Shaping a nanobody against a DjlA N-terminal domain-containing protein

A helical aspartate was the most distinctive residue of this site, offering both its carboxylate and its backbone for hydrogen bonds beside a nonpolar patch. It belonged to the target, a co-chaperone DjlA N-terminal domain-containing protein from Alphaproteobacteria.

Target sequence: MTRRLAARVKSIWANRERTPMISHHAALIYVMVMVSAADRNMTDAELRMIGEIVSFLPVFRDYDPGLLTRTTASCAEMLDADDGLDRALEAIKAALPPRLRETAYALACDVAAADREPHPEVRRLLELFRHRLDIDRLVAAAIERGAIARFALGPVHA

Starting nanobody sequence: QVQLQESGGGLVQAGGSLRLSCAASGRAFELLTIGWFRQAPGKEREFVATIGRSERNIYYTDSVKGRFTISRDNAKNTVYLQMNSLKPDDTAVYYCAARSILGGLSDDPEKYYYWGQGTQVTVSS

Structure prediction before any mutation:
């Protein structure tokens, strides 16, 4: 508890210095990596899905998938700082034009749904993304339901 | 999904040194904060040290400061605990544990989600 209070005070002051500039590709990847990091049952399926998304979606057409490991490491480095969550959220928002903010939320929801039932910490992170990216509540709900539908399991038996 | 395996424990004389290793399996290692805990017989599990991704994010319990050094090799998915100037009071089973880097450092064992099986360290007089 005491260490968290001290970290919050340092976070406020560090935010005033500057927010790193990142590309929209990095911002989208950061969102997905952060969801994976929030899940208590971090899975290879979630990480493999991030790689598949980067290789598949049109927004990543001009992104070199070979940089994914480096981009993931950069995200982890930013999160490691005292105010890392706030700095990452500011960098993501600054890097995403409004139309890509819903894309970012959709990717976050897809990664969360890949392990079927996201841990409560993942749900709190999704709520934080919705607020910080200024996504309308009804739009966010539709995106979440779409992701759940895409990852639904088939019938229980073979 | 993340599995942790400690090694490097053993018997050592007081004043000696041991180096514990915590090897993690899975691709998520760089997104983990790693901690070391220990439990002596009849006692509660107690915090020893924790490390985030970098050396700037390290915290030790007071009784091991200056004697123990935690370090991390992300290429090998391994965290080390170098234990110098060992005392009989350091005798315990040592556990490595992991939590999300998003949560930051913690000395609370209830905040750690993944645990190894432990390695015995015995310090004789």
């Amino acid at each position: 508890m005491t260490r968290r209070l001290a970290a919050r005070v340092k976070s406020i002051w560090a935010n005033r210095e500057r927010t790193p500039m990142i590309s929209h590709h990095a911002a989208l990847i950061y969102v997905m990596v952060m969801v994976s990091a929030a899940d208590r049952n971090m899975t290879d399926a979630e990480l493999r899905m991030i790689g598949e998304i980067v290789s598949f979606l049109p927004v990543f057409r001009d992104y070199d998938p070979g940089l994914l490991t480096r981009t993931t490491a950069s995200c982890a480095e930013m999160l490691d700082a005292d105010d890392g969550l706030d700095r990452a959220l500011e960098a993501i928002k600054a890097a995403l034009p409004p139309r890509l903010r819903e894309t970012a939320y959709a990717l976050a929801c897809d990664v969360a749904a890949a392990d079927r039932e996201p841990h409560p910490e993942v749900r709190r992170l999704l709520e934080l993304f919705r607020h910080r990216l200024d996504i309308d509540r009804l739009v966010a709900a539709a995106i979440e339901r779409g992701a759940i539908a895409r990852f639904a399991l088939g019938p229980v038996h073979a | 999904q993340v599995q942790l395996q400690e090694s490097g424990g053993g018997l050592v004389q007081a004043g000696g040194s041991l180096r514990l290793s915590c090897a993690a399996s899975g691709r998520a290692f760089e997104l983990l904060t790693i901690g070391w805990f220990r439990q002596a017989p009849g006692k509660e599990r107690e915090f020893v040290a924790t490390i985030g991704r970098s050396e700037r994010n390290i915290y030790y319990t007071d009784s091991v400061k200056g004697r123990f050094t935690i370090s991390r090799d992300n290429a090998k998915n391994t965290v080390y605990l170098q234990m110098n100037s060992l005392k009989p009071d350091d005798t315990a089973v040592y556990y490595c544990a992991a939590r999300s880097i998003l949560g930051g450092l913690s000395d609370d064992p209830e905040k750690y989600y993944y645990w190894g099986q432990g390695t015995q360290v015995t310090v004789s007089s």

All structures, and all judgments of stronger, weaker or unchanged binding, were computed rather than measured. Numbering ran sequentially along each chain.

At the start, the binder's CDR2 loop gathered around that aspartate, target Asp80. CDR1 covered target Val33, Ala37, Met42 and Leu47, while CDR3 reached from target Leu79 to the loop carrying target Arg40. Each mutant was made from, and compared with, the best design so far, called the reference.

1. When p.Tyr113Pro was modeled in CDR3, the complex was destabilized. Binder Tyr113 had rested against target Arg40 and hydrogen-bonded to target Glu121. The mutant could not be placed reliably, but proline lacks both the aromatic ring and the hydroxyl, and it may also have distorted the loop.

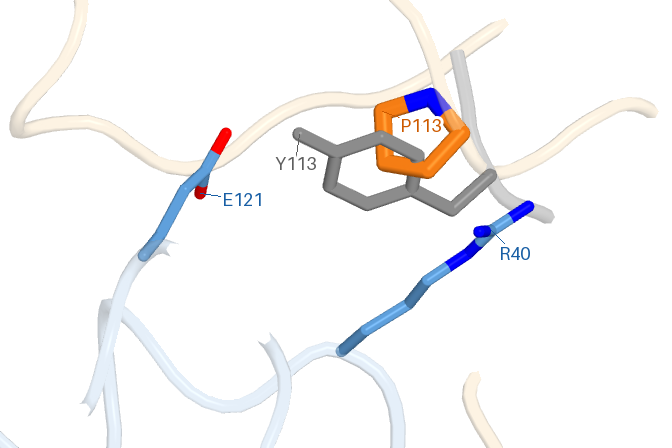
Binder p.Tyr113Pro, with the old side chain in gray, the new one in orange, and target Arg40 and Glu121 in blue. In every panel, a dashed line is a polar contact in that particular model; some don't hold up in repeat predictions, and the text doesn't count them.

2. Assessed with p.Leu31Tyr and p.Ser106Gln, the binder was predicted to fall far below the reference. In CDR1, Leu31 had sat against target Val33, Ala37 and Met42, whereas Ser106 in CDR3 had no regular partner. No dependable structure emerged. A hydroxyl on that nonpolar patch was a plausible cost, although the mutations were not separated.

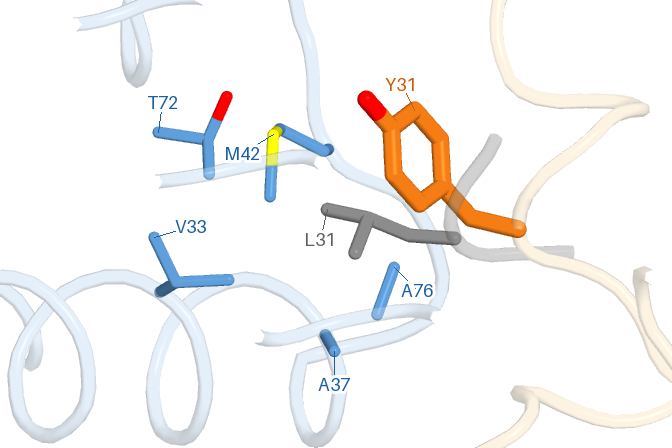
Binder p.Leu31Tyr with target Val33, Ala37, Met42, Thr72 and Ala76.

3. The binder with p.Ser100Asp and p.Leu102Asp greatly underperformed the reference in the prediction, and its placement was uncertain. In CDR3, Ser100 had hydrogen-bonded to the backbone of target Ala37, and Leu102 had covered target Ala37, Ala38 and Leu79. Carboxylates are costly to strip of water, and this surface probably offered little in return.

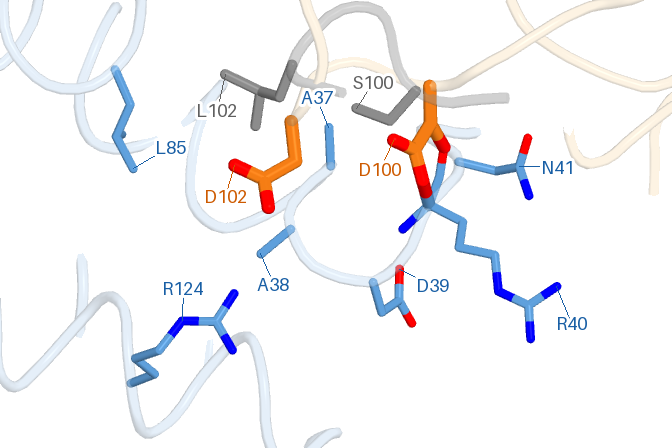
Binder p.Ser100Asp and p.Leu102Asp with target residues including Ala37, Ala38, Asp39 and Leu85.

4. The CDR2 substitutions p.Gly52Thr and p.Arg53Lys sharply reduced predicted affinity. Binder Gly52 had only grazed target Asp80. Binder Arg53 had lain along target Ala76, Glu77 and Asp80, forming a salt bridge to the glutamate and a backbone hydrogen bond to the aspartate. Without a trustworthy model, crowding by threonine and the shorter reach of lysine both remained possible causes.

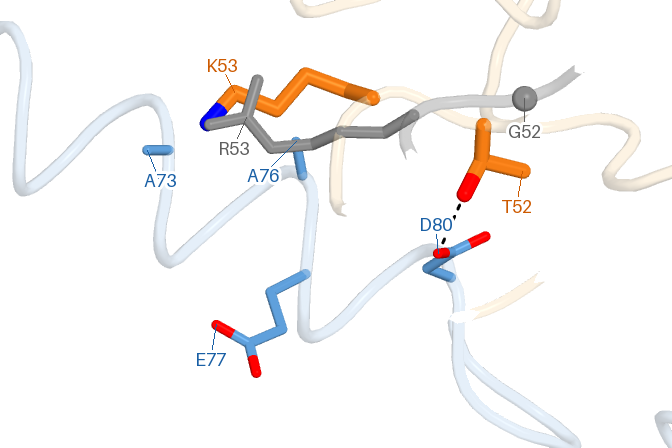
Binder p.Gly52Thr and p.Arg53Lys with target Ala73, Ala76, Glu77 and Asp80.

5. For p.Asn57Leu with p.Leu105Thr, the prediction was much weaker binding. In CDR2, Asn57 had hydrogen-bonded to both the side chain and backbone of target Asp80, while Leu105 in CDR3 had no lasting contact. The new arrangement was unclear, but a leucine side chain could not have supplied the amide's hydrogen bonds.

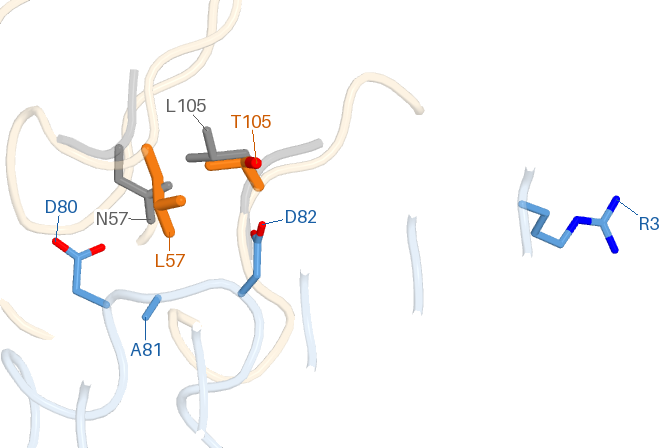
Binder p.Asn57Leu and p.Leu105Thr with target Arg3, Asp80, Ala81 and Asp82.

6. When p.Gly52Leu and p.Leu105Gly were modeled, the complex was strongly destabilized and had no well-defined geometry. Neither binder residue had engaged the target much, so lost contacts did not explain the result. Removing glycine from one loop and adding it to another may have altered their shapes.

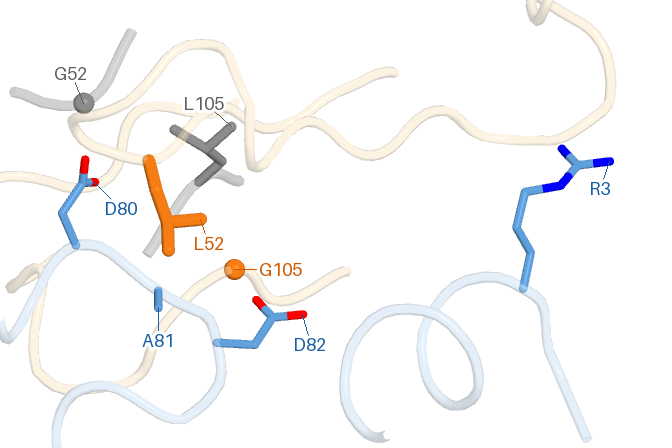
Binder p.Gly52Leu and p.Leu105Gly with target Arg3, Asp80, Ala81 and Asp82.

7. Assessment of p.Gly52Leu with p.Ser54Gly put predicted binding far below the reference. Binder Ser54 had hydrogen-bonded to target Asp80 through its backbone and its hydroxyl, which glycine lacks. Like the other mutants that replaced binder Gly52, this one gave no credible bound structure. That suggested little room at position 52, though it was never changed alone.

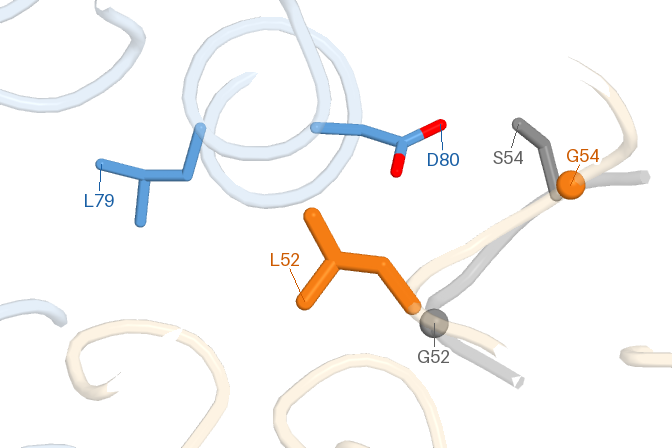
Binder p.Gly52Leu and p.Ser54Gly with target Leu79 and Asp80.

8. The p.Ser106Glu substitution was essentially neutral for predicted affinity. Neither side chain at this CDR3 position held a steady contact, so the new charge probably stayed in water. Binder Leu31 picked up a contact with target Ala76 without evident benefit, and the starting design remained the reference.

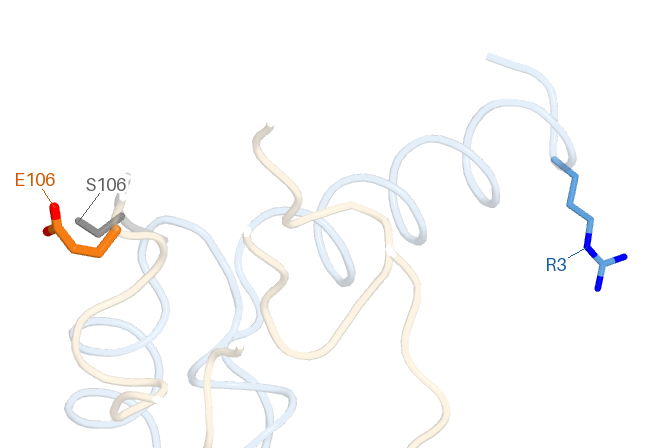
Binder p.Ser106Glu with target Arg3.

9. Next came p.Ala28Leu with p.Leu31Phe, and the prediction was enhanced binding. In CDR1, Ala28 had touched only target Met42, whereas leucine also reached Ser36 and Leu47. Binder Phe31 kept target Val33 and Ala37, left Met42, and added Thr72, Cys75, Ala76 and Leu79. The larger hydrophobic side chains apparently filled the surface better, although binder Asn57 lost its bond to the backbone of target Asp80. Both mutations entered the reference, their separate contributions unknown.

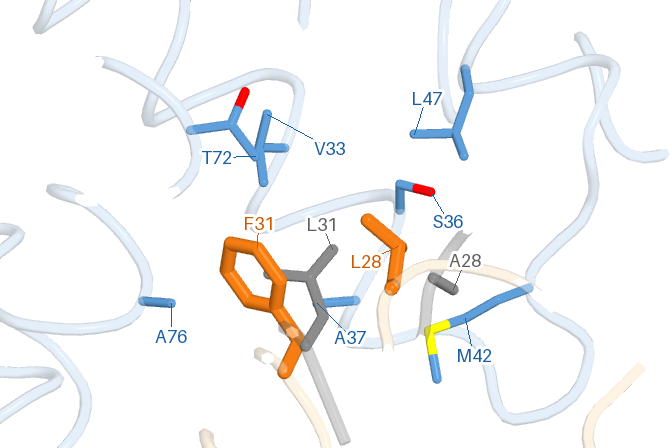
Binder p.Ala28Leu and p.Leu31Phe with target Val33, Ser36, Ala37, Met42, Leu47, Thr72 and Ala76.

10. When p.Asn57Tyr was modeled, the complex was severely destabilized. Binder Asn57 had still nestled against target Asp80 and hydrogen-bonded to it. No reliable position was found for the mutant, but this single mutation suggested that a long aromatic side chain could not reproduce the compact amide's geometry.

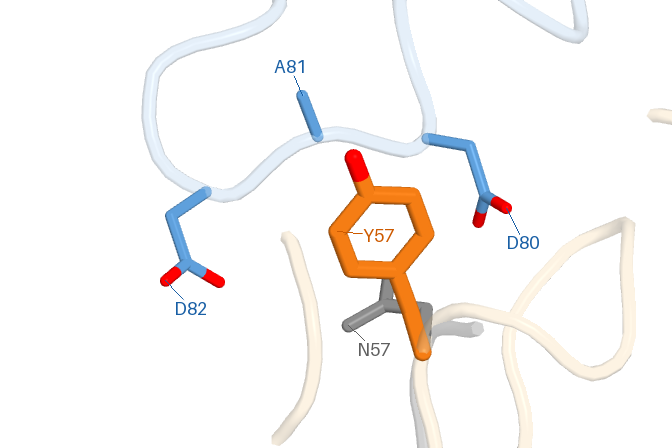
Binder p.Asn57Tyr with target Asp80, Ala81 and Asp82.

11. Assessed with p.Asn57Lys, the binder was predicted to underperform the reference. Lysine still lay against target Asp80 but hydrogen-bonded to its backbone instead of its side chain. Binder Ile101 also traded target Asp80 for Ala76. No salt bridge appeared, suggesting that the placement of the donor mattered more than an opposite charge.

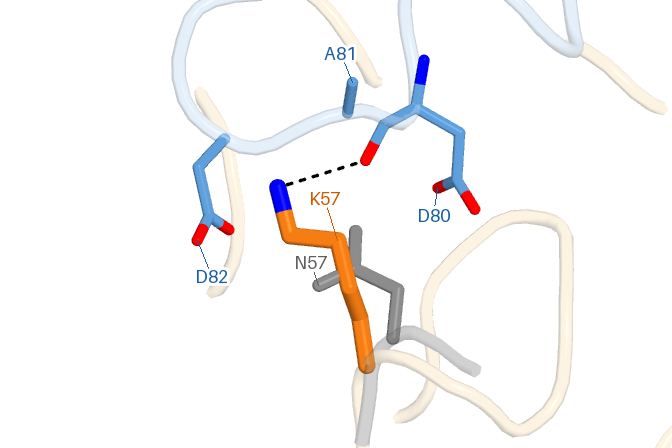
Binder p.Asn57Lys with target Asp80, Ala81 and Asp82.

12. The binder with p.Asn57Tyr and p.Tyr114Glu fell far short of the reference in computed binding. Binder Tyr57 spread over target Asp80, Ala81 and Asp82 without the asparagine's hydrogen bond. In CDR3, Tyr114 had leaned on target Arg40 and bonded to its backbone, whereas glutamate found no steady partner. Either loss could have contributed, and p.Asn57Tyr alone had already been very costly.

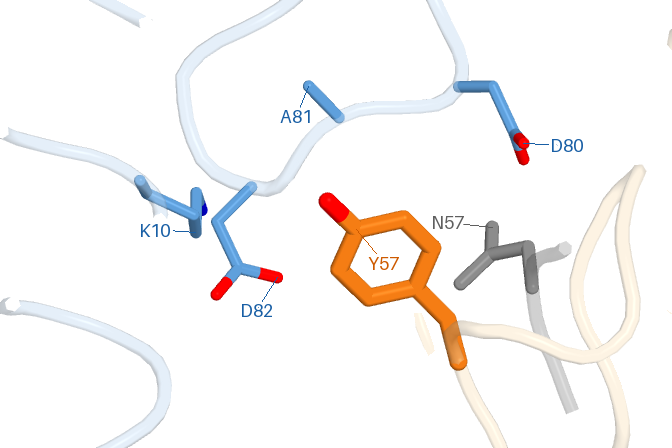
Binder p.Asn57Tyr with target Lys10, Asp80, Ala81 and Asp82.

13. The p.Tyr113Trp substitution enhanced predicted affinity. In the reference, binder Tyr113 had touched and hydrogen-bonded to target Arg40. Tryptophan gave up that bond but covered target Ala38, Asp39, Arg40 and Glu121, while binder Tyr114 stopped packing against the arginine. The broader indole ring probably repaid these losses, and the mutation was carried forward.

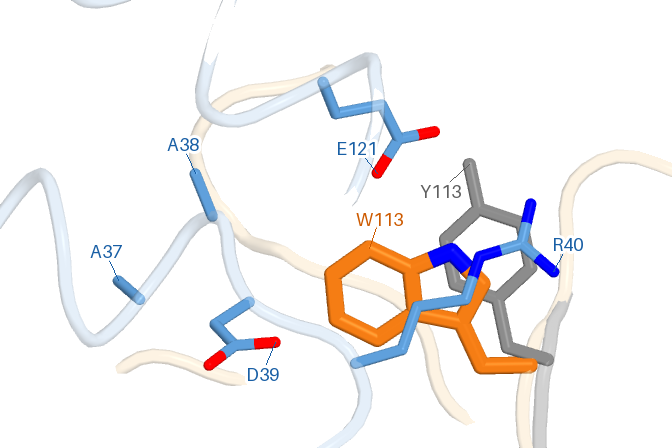
Binder p.Tyr113Trp with target Ala37, Ala38, Asp39, Arg40 and Glu121.

14. For p.Phe31Tyr with p.Tyr59Phe, the prediction was greatly reduced binding. Binder Tyr31 hydrogen-bonded to the backbones of target Thr72 and Ala76 but lost phenylalanine's packing against Thr72 and Cys75. A backbone bond between binder Gln1 and target Met42 also disappeared. Position 59 in CDR2 had no steady contact before or after. As in mutant 2, burying a hydroxyl was the likelier cost, though neither mutant isolated it.

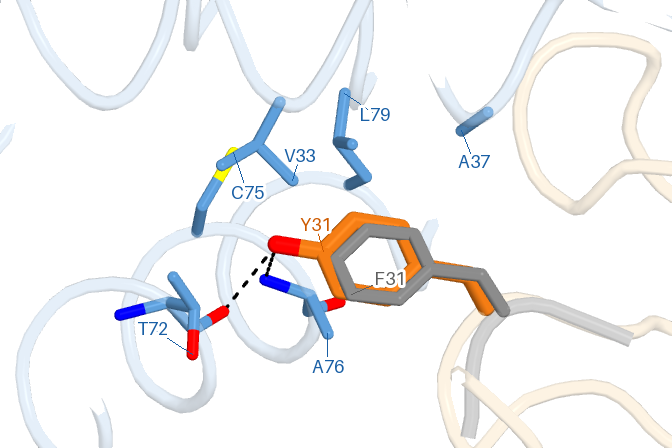
Binder p.Phe31Tyr with target Val33, Ala37, Thr72, Cys75, Ala76 and Leu79.

15. When p.Arg53Tyr and p.Ile58Thr were modeled in CDR2, the complex was stabilized. Like arginine, which lacked its earlier salt bridge in this reference, tyrosine lay along target Ala76, Glu77 and Asp80 and bonded to the aspartate through its own backbone. Neither residue at binder position 58 engaged the target consistently. Binder Asn57 regained its bond to the backbone of target Asp80, and binder Ile101 reached target Ala76, suggesting better seated loops. Both mutations joined the reference.

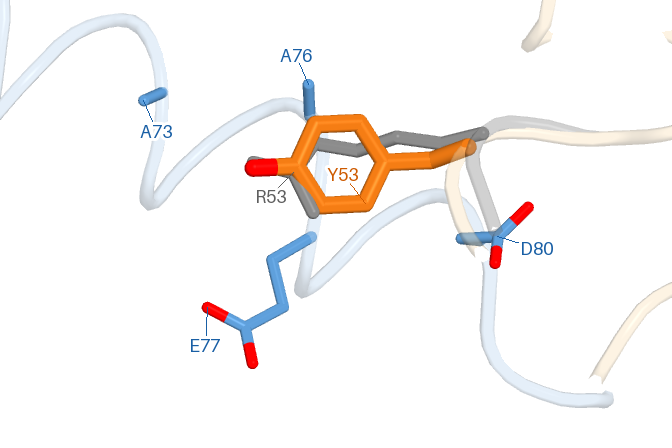
Binder p.Arg53Tyr with target Ala73, Ala76, Glu77 and Asp80.

16. Assessment of p.Tyr53Arg with p.Asn57Thr placed predicted binding below the reference. The restored arginine formed a salt bridge with target Glu77. Threonine kept a hydrogen bond to the side chain of target Asp80 but missed its backbone, and binder Ile101 left target Ala76. The salt bridge apparently did not compensate, although the cost could not be divided between the mutations.

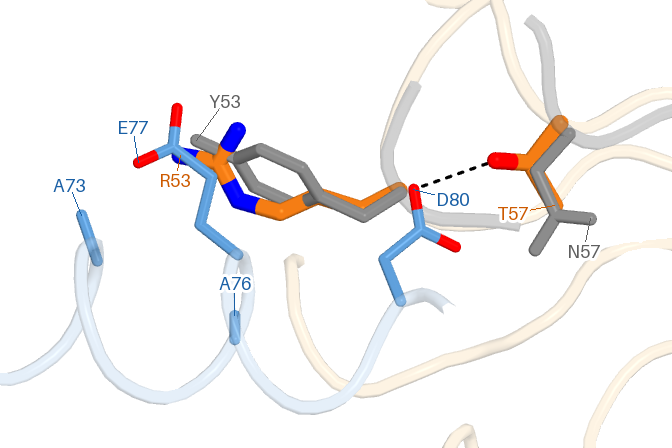
Binder p.Tyr53Arg and p.Asn57Thr with target Ala73, Ala76, Glu77 and Asp80.

17. The binder with p.Ile101Trp and p.Tyr114Trp was predicted to trail the reference by a wide margin. In CDR3, Ile101 had covered target Ala76, Leu79 and Asp80. Tryptophan kept Leu79 but turned toward target Met34, Ala37, Ala38, Leu85 and Leu125, bonding to the methionine's backbone. It seemingly displaced its neighbors: binder Ser100 lost its bond to target Ala37, and binder Leu102 exchanged target Ala37 and Leu79 for Glu121. Binder Trp114 touched target Arg40 without tyrosine's hydrogen bond, another possible cost.

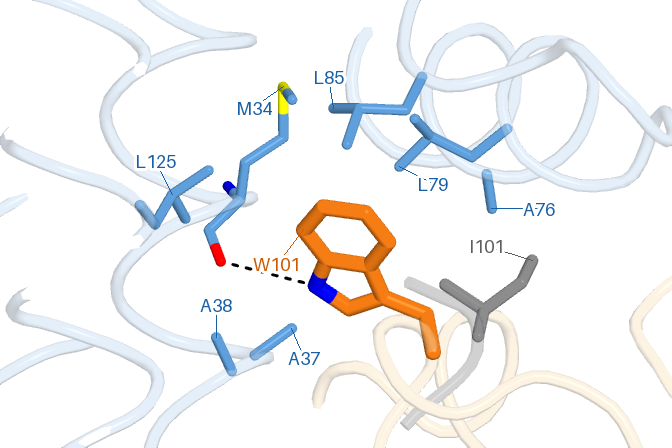
Binder p.Ile101Trp with target Met34, Ala37, Ala38, Ala76, Leu79, Leu85 and Leu125.

18. The p.Lys111Glu substitution left predicted affinity about the same. This CDR3 position had no regular target partner with either charge, which probably explained its tolerance. Binder framework residue Gln1 swapped its backbone bond with target Met42 for packing against Met42 and Thr43. The mutation was not retained.

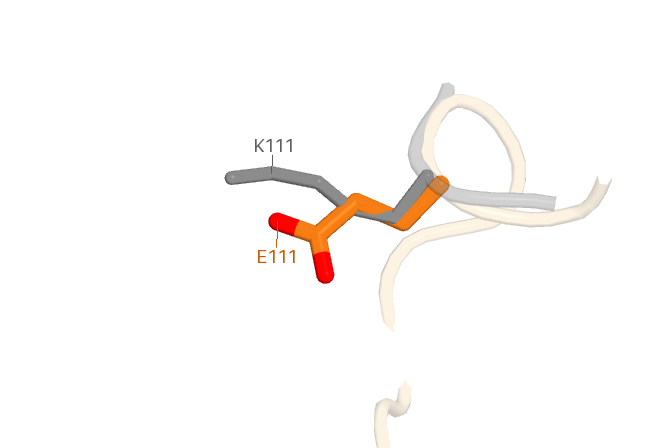
Binder p.Lys111Glu, with no target residue near enough to be drawn.

The best design was mutant 15, carrying p.Ala28Leu, p.Leu31Phe, p.Arg53Tyr, p.Ile58Thr and p.Tyr113Trp. Its interface was modeled with confidence, and its predicted binding far exceeded that of the start.

Final sequence: QVQLQESGGGLVQAGGSLRLSCAASGRLFEFLTIGWFRQAPGKEREFVATIGYSERNTYYTDSVKGRFTISRDNAKNTVYLQMNSLKPDDTAVYYCAARSILGGLSDDPEKYWYWGQGTQVTVSS

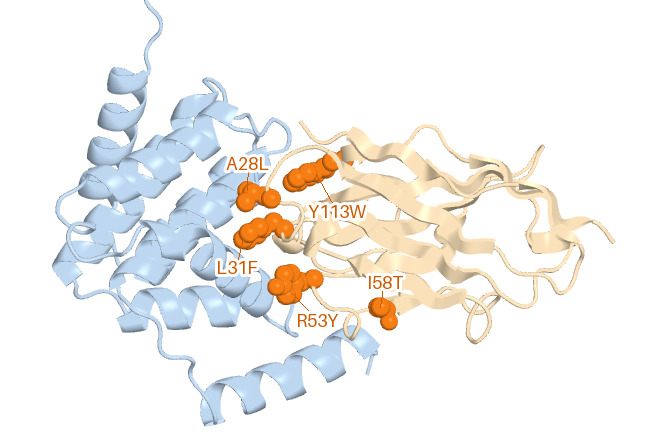
The whole final complex, with the target in pale blue, the binder in pale orange, and side chains that differ from the start as orange spheres.

Overall, the predictions favored substantial hydrophobic side chains in CDR1: binder Leu28 against target Met42 and Leu47, and binder Phe31 across target Val33, Ala37 and the helix from Thr72 to Leu79. Around target Asp80 they favored compact hydrogen-bonding residues, most clearly binder Asn57, with Ser54 and Gly52 retained nearby. Binder Tyr53, introduced together with Thr58, lay along the same helix. In CDR3 they favored Trp113 over the target's Arg40 loop, aliphatic Ile101 and Leu102 against target Leu79, and Ser100 and Tyr114 bonded to target backbone.

The predictions disfavored every replacement tried for binder Asn57, as well as proline at 113. On the weaker evidence of paired mutations, they also disfavored tyrosine at binder position 31, larger residues at 52, aspartates at 100 and 102, and tryptophan at 101. Negative charge at binder positions 106 and 111, which lacked steady target contacts, made little predicted difference.